Engineer: The target is a thioesterase family protein from Tetrasphaera, possibly a single domain of it, and the binder is a nanobody.

Target sequence: MRYHETDAQGFLFNARYLEVADVAMTEWLRSLGFTYDALVADGLDVSVVTATIHFKSPARFDDVLDADVRCTRVGRSSFVLAVEISRAGDAVATVDLVYVNVDTATATSRPLPEFFTRALVDPRDGPRP

Starting nanobody: QVQLQESGGGLVQAGGSLRLSCAASGRSFSNHNMGWFRQAPGKEREFVAAISSSGGSTKYVDSVKGRFTISRDNSKNTVYLEMNSLKPEDTAVYYCGAHIMLYGGGGFQVIVLYWGQGTQVTVSS

Structure prediction before any mutation:
């Protein structure tokens, strides 16, 4: 099977970086000390409102890739995560995700809880020993 | 955060054995697929072996099947790689990593979320 010969195959393969970004976001929350259930109970129930993928270079079948998550912006009811996907330091793709805290009962945005915004302004190094 | 520390590397003669360990700190080790990866001088990192979060599923690169065994002990937050019948071509820095595996098109793609620092394995002829 030749995975890198067509634009259509490339699009299907590269679109899966949204799956990676979703898992990476979940792991990023855990790294801050949060569980999803505790966040929802404390007034943080997020929805993605925008996802933007920037493709820098193709990834090959069997590549070992890295994902790094950073919070790049914090608003009143929203925050932005950037997920950088790379191979040996060379950029493969970035995924920018805009999340909004929503009140699911009213389908309206609501402010990010203060406990959450405090966690987002702390400096964060990527995973390392 | 998950922090990973490998140990057990060293110099060994061809045909010998080593056991690598990767100790994890942090609260979510049991939720991660764990793997071993290696990088020989002048080459990119390559996949070696993976084990599912529960330990019920393993995967190996063809060049190590039958010689290497991955295992995990979630009570100790540790993943292991038992390496037998070592060859000079196994010489590399070995890394453990928490990863996501995407399957498709008869193959897979590995995306690593957290890397360890690496441990050197040198196999002399």
């Amino acid at each position: 099977m030749r995975y890198h010969e067509t634009d259509a195959q490339g699009f299907l393969f590269n679109a899966r970086y949204l799956e990676v970004a979703d898992v990476a976001m979940t792991e990023w929350l855990r790294s801050l000390g949060f569980t999803y259930d505790a966040l929802v109970a404390d007034g943080l129930d997020v929805s993605v409102v925008t996802a933007t993928i920037h493709f820098k270079s193709p990834a090959r079948f069997d590549d070992v890739l890295d994902a790094d998550v950073r919070c790049t912006r914090v608003g009143r009811s929203s925050f932005v995560l950037a997920v950088e996907i790379s191979r040996a330091g060379d950029a493969v793709a970035t995924v920018d995700l805009v999340y909004v805290n929503v009140d699911t009962a009213t389908a309206t945005s609501r402010p990010l809880p203060e406990f959450f915004t405090r966690a987002l302004v702390d400096p964060r190094d990527g995973p390392r020993p | 955060q998950v922090q990973l520390q490998e140990s057990g590397g060293g110099l060994v003669q061809a045909g010998g054995s080593l056991r690598l360990s990767c100790a994890a700190s942090g609260r979510s080790f049991s939720n991660h697929n764990m793997g071993w990866f290696r990088q020989a001088p002048g080459k990119e990192r390559e996949f070696v072996a993976a084990i599912s979060s529960s330990g019920g599923s393993t995967k190996y690169v063809d060049s190590v099947k039958g010689r290497f065994t991955i295992s995990r002990d979630n009570s100790k937050n540790t993943v292991y790689l038992e390496m037998n019948s070592l060859k000079p071509e196994d010489t590399a820095v070995y890394y453990c990593g928490a990863h996501i595996m995407l399957y498709g098109g008869g193959g897979f793609q590995v995306i690593v979320l957290y890397w360890g620092q690496g441990t050197q394995v040198t196999v002399s002829s």

Where is the site?

Analyst: It spans the target's helical surface from Phe13 to Ser31, a loop from Ala59 to Asp62, and a strand from Asp63 to Ala67. Numbering runs sequentially along each chain, without an antibody scheme. All structures and binding effects here are computed, and none is measured.

Engineer: Each candidate is compared with the best design so far, the reference. Would G107Y, in the binder's CDR3, bind better or worse than the start?

Analyst: Better, by prediction, so it becomes the reference. Gly107 only grazes the target's Phe61, whereas Tyr107 rests against both Phe61 and Gln9. The ring probably buries surface that glycine leaves open. The binder's Leu102 also gains contact with target Phe13 and Tyr17.

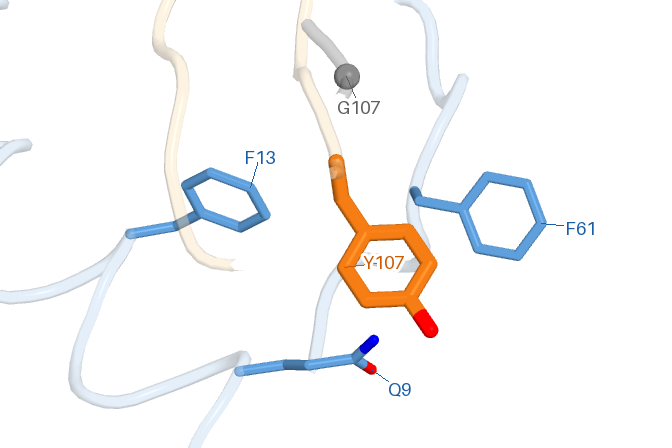
G107Y beside target Gln9, Phe13 and Phe61, with the old side chain gray, the new one orange and target residues blue. Dashes in these pictures mark polar contacts in a single prediction; a bond that most other predictions lack is treated as absent in the text.

Engineer: What do R27P and H32E in CDR1, with L102P in CDR3, do to the interaction?

Analyst: They are predicted to loosen it greatly, leaving no reliable pose. In the reference, the binder's Arg27 forms a salt bridge with target Glu27, its His32 hydrogen-bonds to the same acid, and its Leu102 lies against the helix. Lost charge pairing, repulsion from the new glutamate and backbone strain from proline could all contribute.

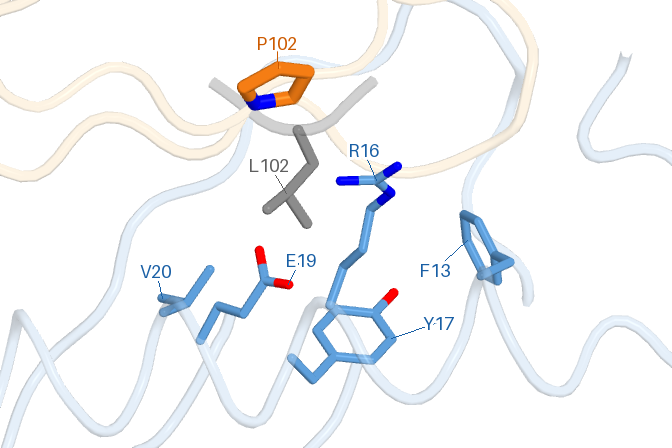
L102P with target Phe13, Arg16, Tyr17, Glu19 and Val20.

Engineer: Rank H32E, M101F and Y107G together against the reference.

Analyst: The reference is predicted to bind more strongly, and the candidate has no dependable pose. It gives up Tyr107's packing on target Gln9 and Phe61 and again puts an acid where His32 meets target Glu27. The binder's Met101 has no steady contact to lose. The separate effects are unclear.

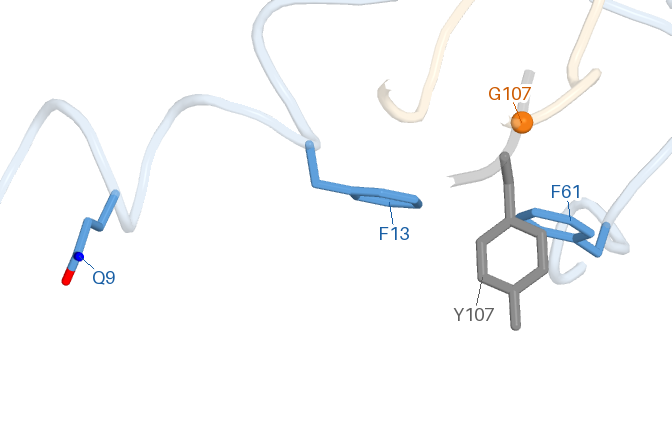
Y107G with target Gln9, Phe13 and Phe61.

Engineer: Imagine a version differing only by F108R and V110Y in CDR3. How would its affinity compare?

Analyst: Predicted affinity is higher, and both substitutions carry forward. Phe108 lies against target Asp62, whereas Arg108 forms a salt bridge with it and adds a backbone hydrogen bond to Asp63. Tyr110 keeps valine's backbone bonds to target Asp63 and Leu65 while also covering Asp62. A positive charge plausibly suits this acidic stretch, though either substitution could supply the gain.

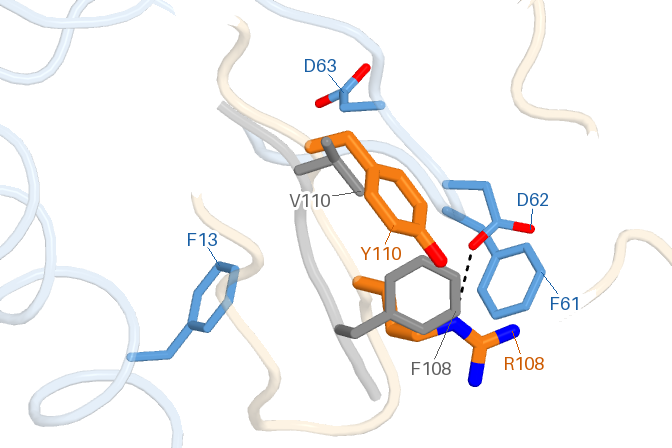
F108R and V110Y with target Phe13, Phe61, Asp62 and Asp63.

Engineer: Would L102W, L113F and Y114W, all in CDR3, bind better or worse?

Analyst: Worse than the reference, as modelled. Phe113 reaches target Val23, Ala24 and Ala67 where leucine makes only slight contact. But Trp102 loses leucine's hold on target Arg16, Tyr17 and Val20, and Trp114 loses tyrosine's hydrogen bond to target Glu27. The pose shifts, perhaps to accommodate the larger rings.

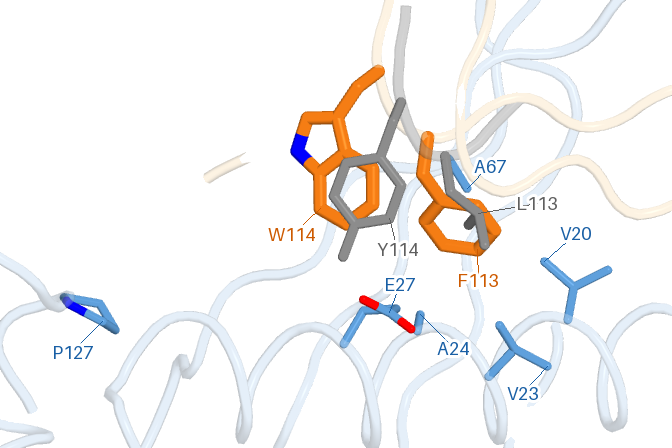
L113F and Y114W with target Val20, Val23, Ala24, Glu27 and Ala67.

Engineer: Say what L102F and G104Y in CDR3 do to the interaction.

Analyst: They loosen it sharply in the prediction. Phe102 touches the same target residues as leucine, and Tyr104 reaches target Phe13, Tyr17, Phe55 and Ala59, where glycine merely brushes Phe13. Meanwhile the binder's Gln109 stops packing against Phe13 and Tyr17. The new rings may crowd it out, but the contacts hardly explain so large a drop.

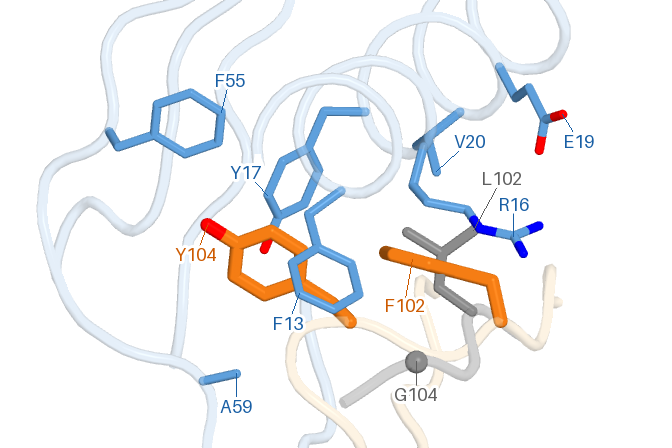
L102F and G104Y with target Phe13, Arg16, Tyr17, Val20, Phe55 and Ala59.

Engineer: Which binds more strongly, the reference or a candidate with L102F and Q109L?

Analyst: The reference, by a wide predicted margin. The binder's Gln109 hydrogen-bonds to target Tyr17 and Asp63, linking helix and strand. Leucine's side chain cannot make those bonds, and it touches only target Leu65. The pose moves and Phe102 loses steady contact, so the blame may be shared.

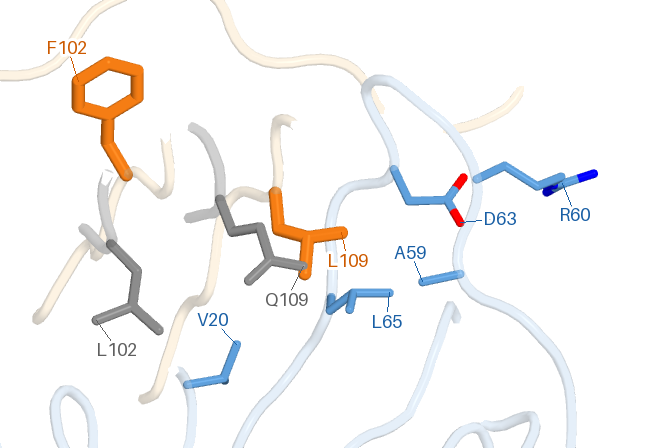
Q109L and L102F with target Val20, Ala59, Arg60, Asp63 and Leu65, the old binder overlaid on the new pose.

Engineer: Suppose CDR3 takes Y103H, R108W and V112A. How would affinity compare?

Analyst: Computed affinity is far lower, and no convincing pose emerges. Tryptophan cannot replace Arg108's salt bridge to target Asp62. The binder's Tyr103 bonds through its backbone to target Arg16, and Val112 does so to target Leu65 and Ala67. Such bonds can survive substitution, but alanine favors a strand less than valine does and might unsettle the pairing.

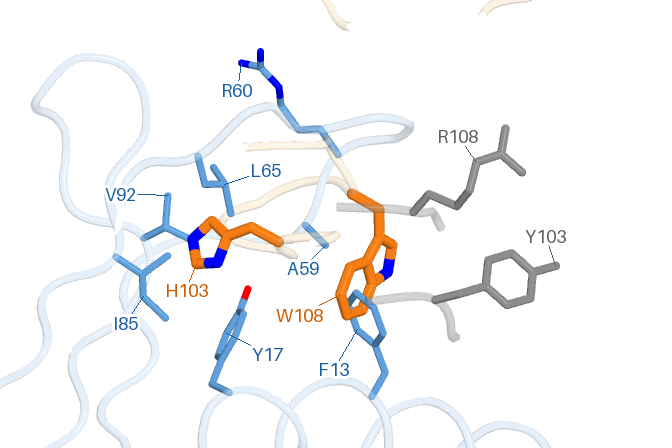
R108W and Y103H overlaid on the earlier pose, with target Phe13, Tyr17, Ala59, Arg60 and Leu65.

Engineer: Would S28G in CDR1, with G104Y and Y107P in CDR3, bind better or worse?

Analyst: Better, by prediction, and all three enter the reference. Tyr107 lies against target Arg60 and Phe61, whereas Pro107 nestles among Phe13, Ala59 and Phe61, with a backbone hydrogen bond to Arg16. Tyr104 now meets target Asp7, and Gly28 gives up only a faint touch on target Arg30.

The pose shifts: the binder's His99 bonds to target Glu27 and its Arg45 meets Val64, while its Ile100 and Leu102 lose helix contacts. Proline may shape the loop so that Tyr104 finds a more suitable place, though no substitution is isolated.

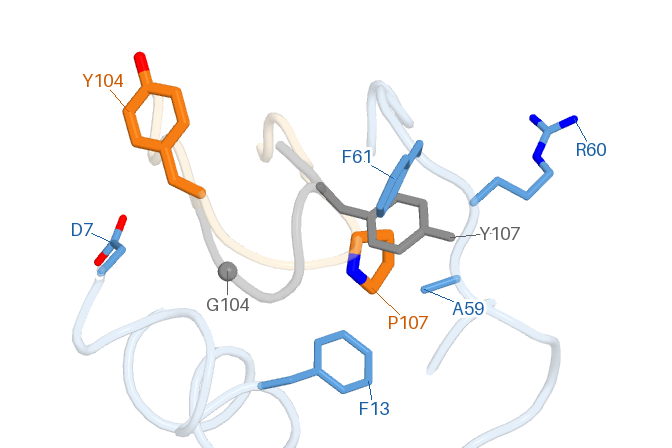
Y107P and G104Y with target Asp7, Phe13, Ala59, Arg60 and Phe61.

Engineer: What do P107Y and Y110I do to the interaction?

Analyst: They are expected to loosen it severely, and the pose becomes uncertain. They remove Pro107's fit against target Phe13, Ala59 and Phe61, along with the Tyr110 ring that covers target Asp62 and Val64. Tyrosine at 107 helps in the starting loop but may not fit this rearranged one. This pair cannot settle that.

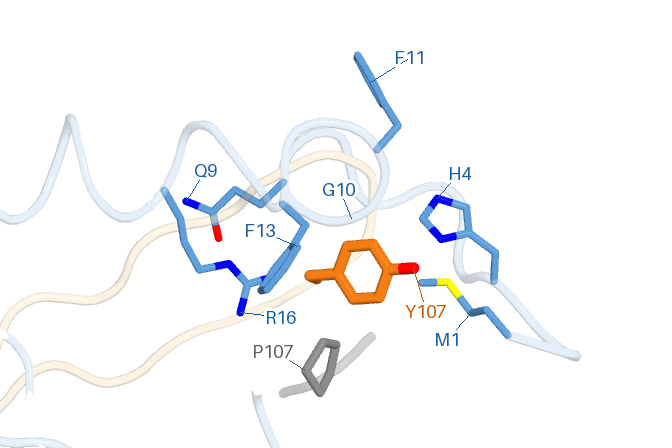
P107Y overlaid on the earlier pose, with target Gln9, Phe11, Phe13 and Arg16.

Engineer: Rank Y110I alone against the reference.

Analyst: The reference is far stronger in the prediction. Ile110 keeps the backbone bonds to target Asp63 and Leu65 but loses the packing on Asp62 and Val64. The pose shifts, and the binder's Arg45 also leaves Val64. This single substitution suggests that the broad ring matters beyond strand pairing, and it could account for much of the previous candidate's loss.

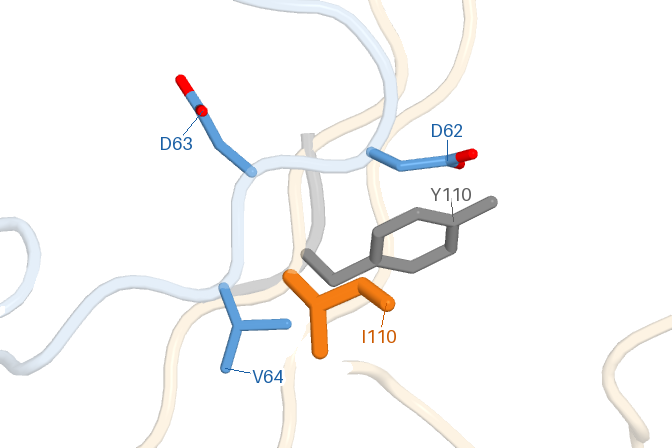
Y110I with target Asp62, Asp63 and Val64.

Engineer: Imagine G28T, Y103S and Y110I together. How would affinity compare?

Analyst: It is predicted to be much lower, with no trustworthy pose. The binder's Tyr103 now lies along target Arg16, Glu19 and Val20 and hydrogen-bonds to Glu19, a span that serine is probably too short to cover. Gly28 has no steady contact. Since Y110I is costly alone, the other two cannot be judged.

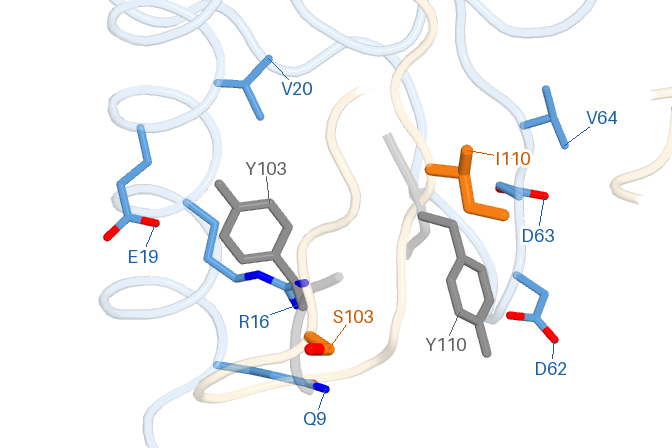
Y110I and Y103S with target Arg16, Glu19, Val20, Asp62, Asp63 and Val64.

Engineer: Would L102F, G106R and Q109L bind better or worse?

Analyst: Far worse, as computed. Neither the old nor the new residues at binder positions 102 and 106 make much contact. Leu109 touches target Phe13 and Leu65 but forfeits glutamine's hydrogen bonds to Arg16 and Tyr17. The pose shifts, and the binder's Tyr103 loses target Glu19. This again suggests a polar role for position 109, although Q109L never appears without L102F.

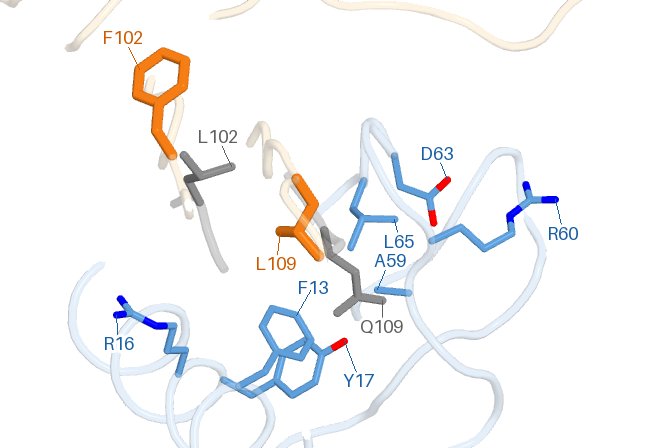
Q109L and L102F with target Phe13, Arg16, Tyr17, Asp63 and Leu65.

Engineer: Say what H99Y and P107V in CDR3 do to the interaction.

Analyst: They loosen it greatly in the model. Tyr99 loses histidine's hydrogen bond and packing with target Glu27. Val107 touches target Arg60 and Phe61 but lacks proline's contacts with Phe13, Ala59 and Arg16. The binder's Ile100 and Leu102 return to the helix, which hints that the loop slips toward its earlier arrangement. Either substitution could be responsible.

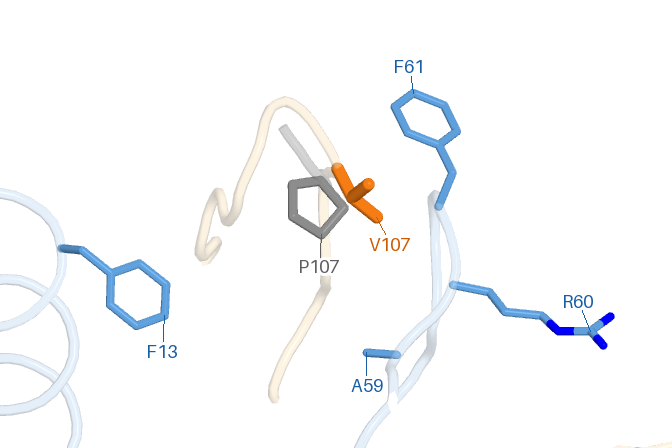
P107V with target Phe13, Ala59, Arg60 and Phe61.

Engineer: Rank N31Q, in CDR1, against the reference.

Analyst: They look equivalent in the prediction, so the reference stays. Both amides only skim target Arg30, and the extra length probably finds nothing useful at this edge of the site.

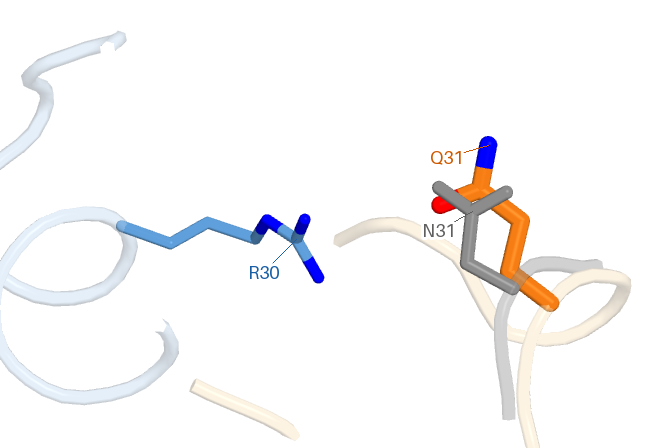
N31Q with target Arg30.

Engineer: Which design is best overall?

Analyst: The one carrying S28G, G104Y, G107P, F108R and V110Y relative to the start. It is predicted to bind far better than the starting nanobody, with moderate confidence in the modelled interface.

Final nanobody: QVQLQESGGGLVQAGGSLRLSCAASGRGFSNHNMGWFRQAPGKEREFVAAISSSGGSTKYVDSVKGRFTISRDNSKNTVYLEMNSLKPEDTAVYYCGAHIMLYYGGPRQYIVLYWGQGTQVTVSS

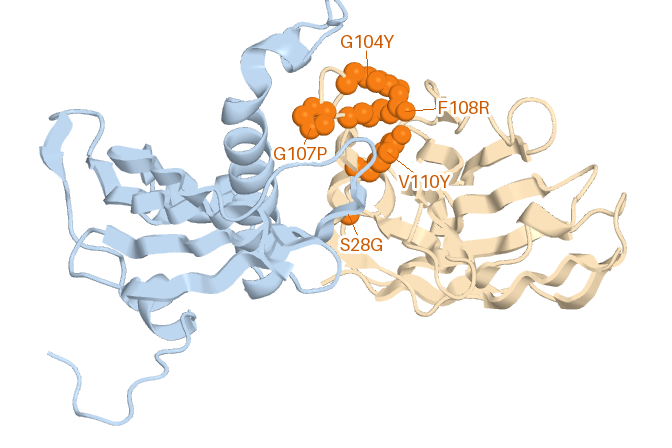
The final complex, with the target pale blue, the binder pale orange and side chains that differ from the start as orange spheres.

Engineer: What does this target want from a binder?

Analyst: The predictions favor a CDR3 that pairs its backbone with the target's Asp62 to Ala67 stretch, through binder positions 108, 110 and 112, while framework Phe37, Arg45 and Trp115 cover target Val64. The clearest side-chain preference in the final design is tyrosine over isoleucine at 110.

From grouped substitutions, they more tentatively favor a positive Arg108 facing target Asp62, a compact Pro107 against Phe13 and Phe61 accompanied by Tyr104, and a polar Gln109 bonding to Arg16 and Tyr17. Along the helix, the binder's Tyr103 and His99 supply hydrogen bonds to target Glu19 and Glu27.

They disfavor losing the ring at 110 and, less certainly, removing those polar partners, placing an acid near target Glu27, or putting aromatic bulk at binder position 102. Extra packing is no guarantee of better predicted binding when it displaces the loop's other contacts.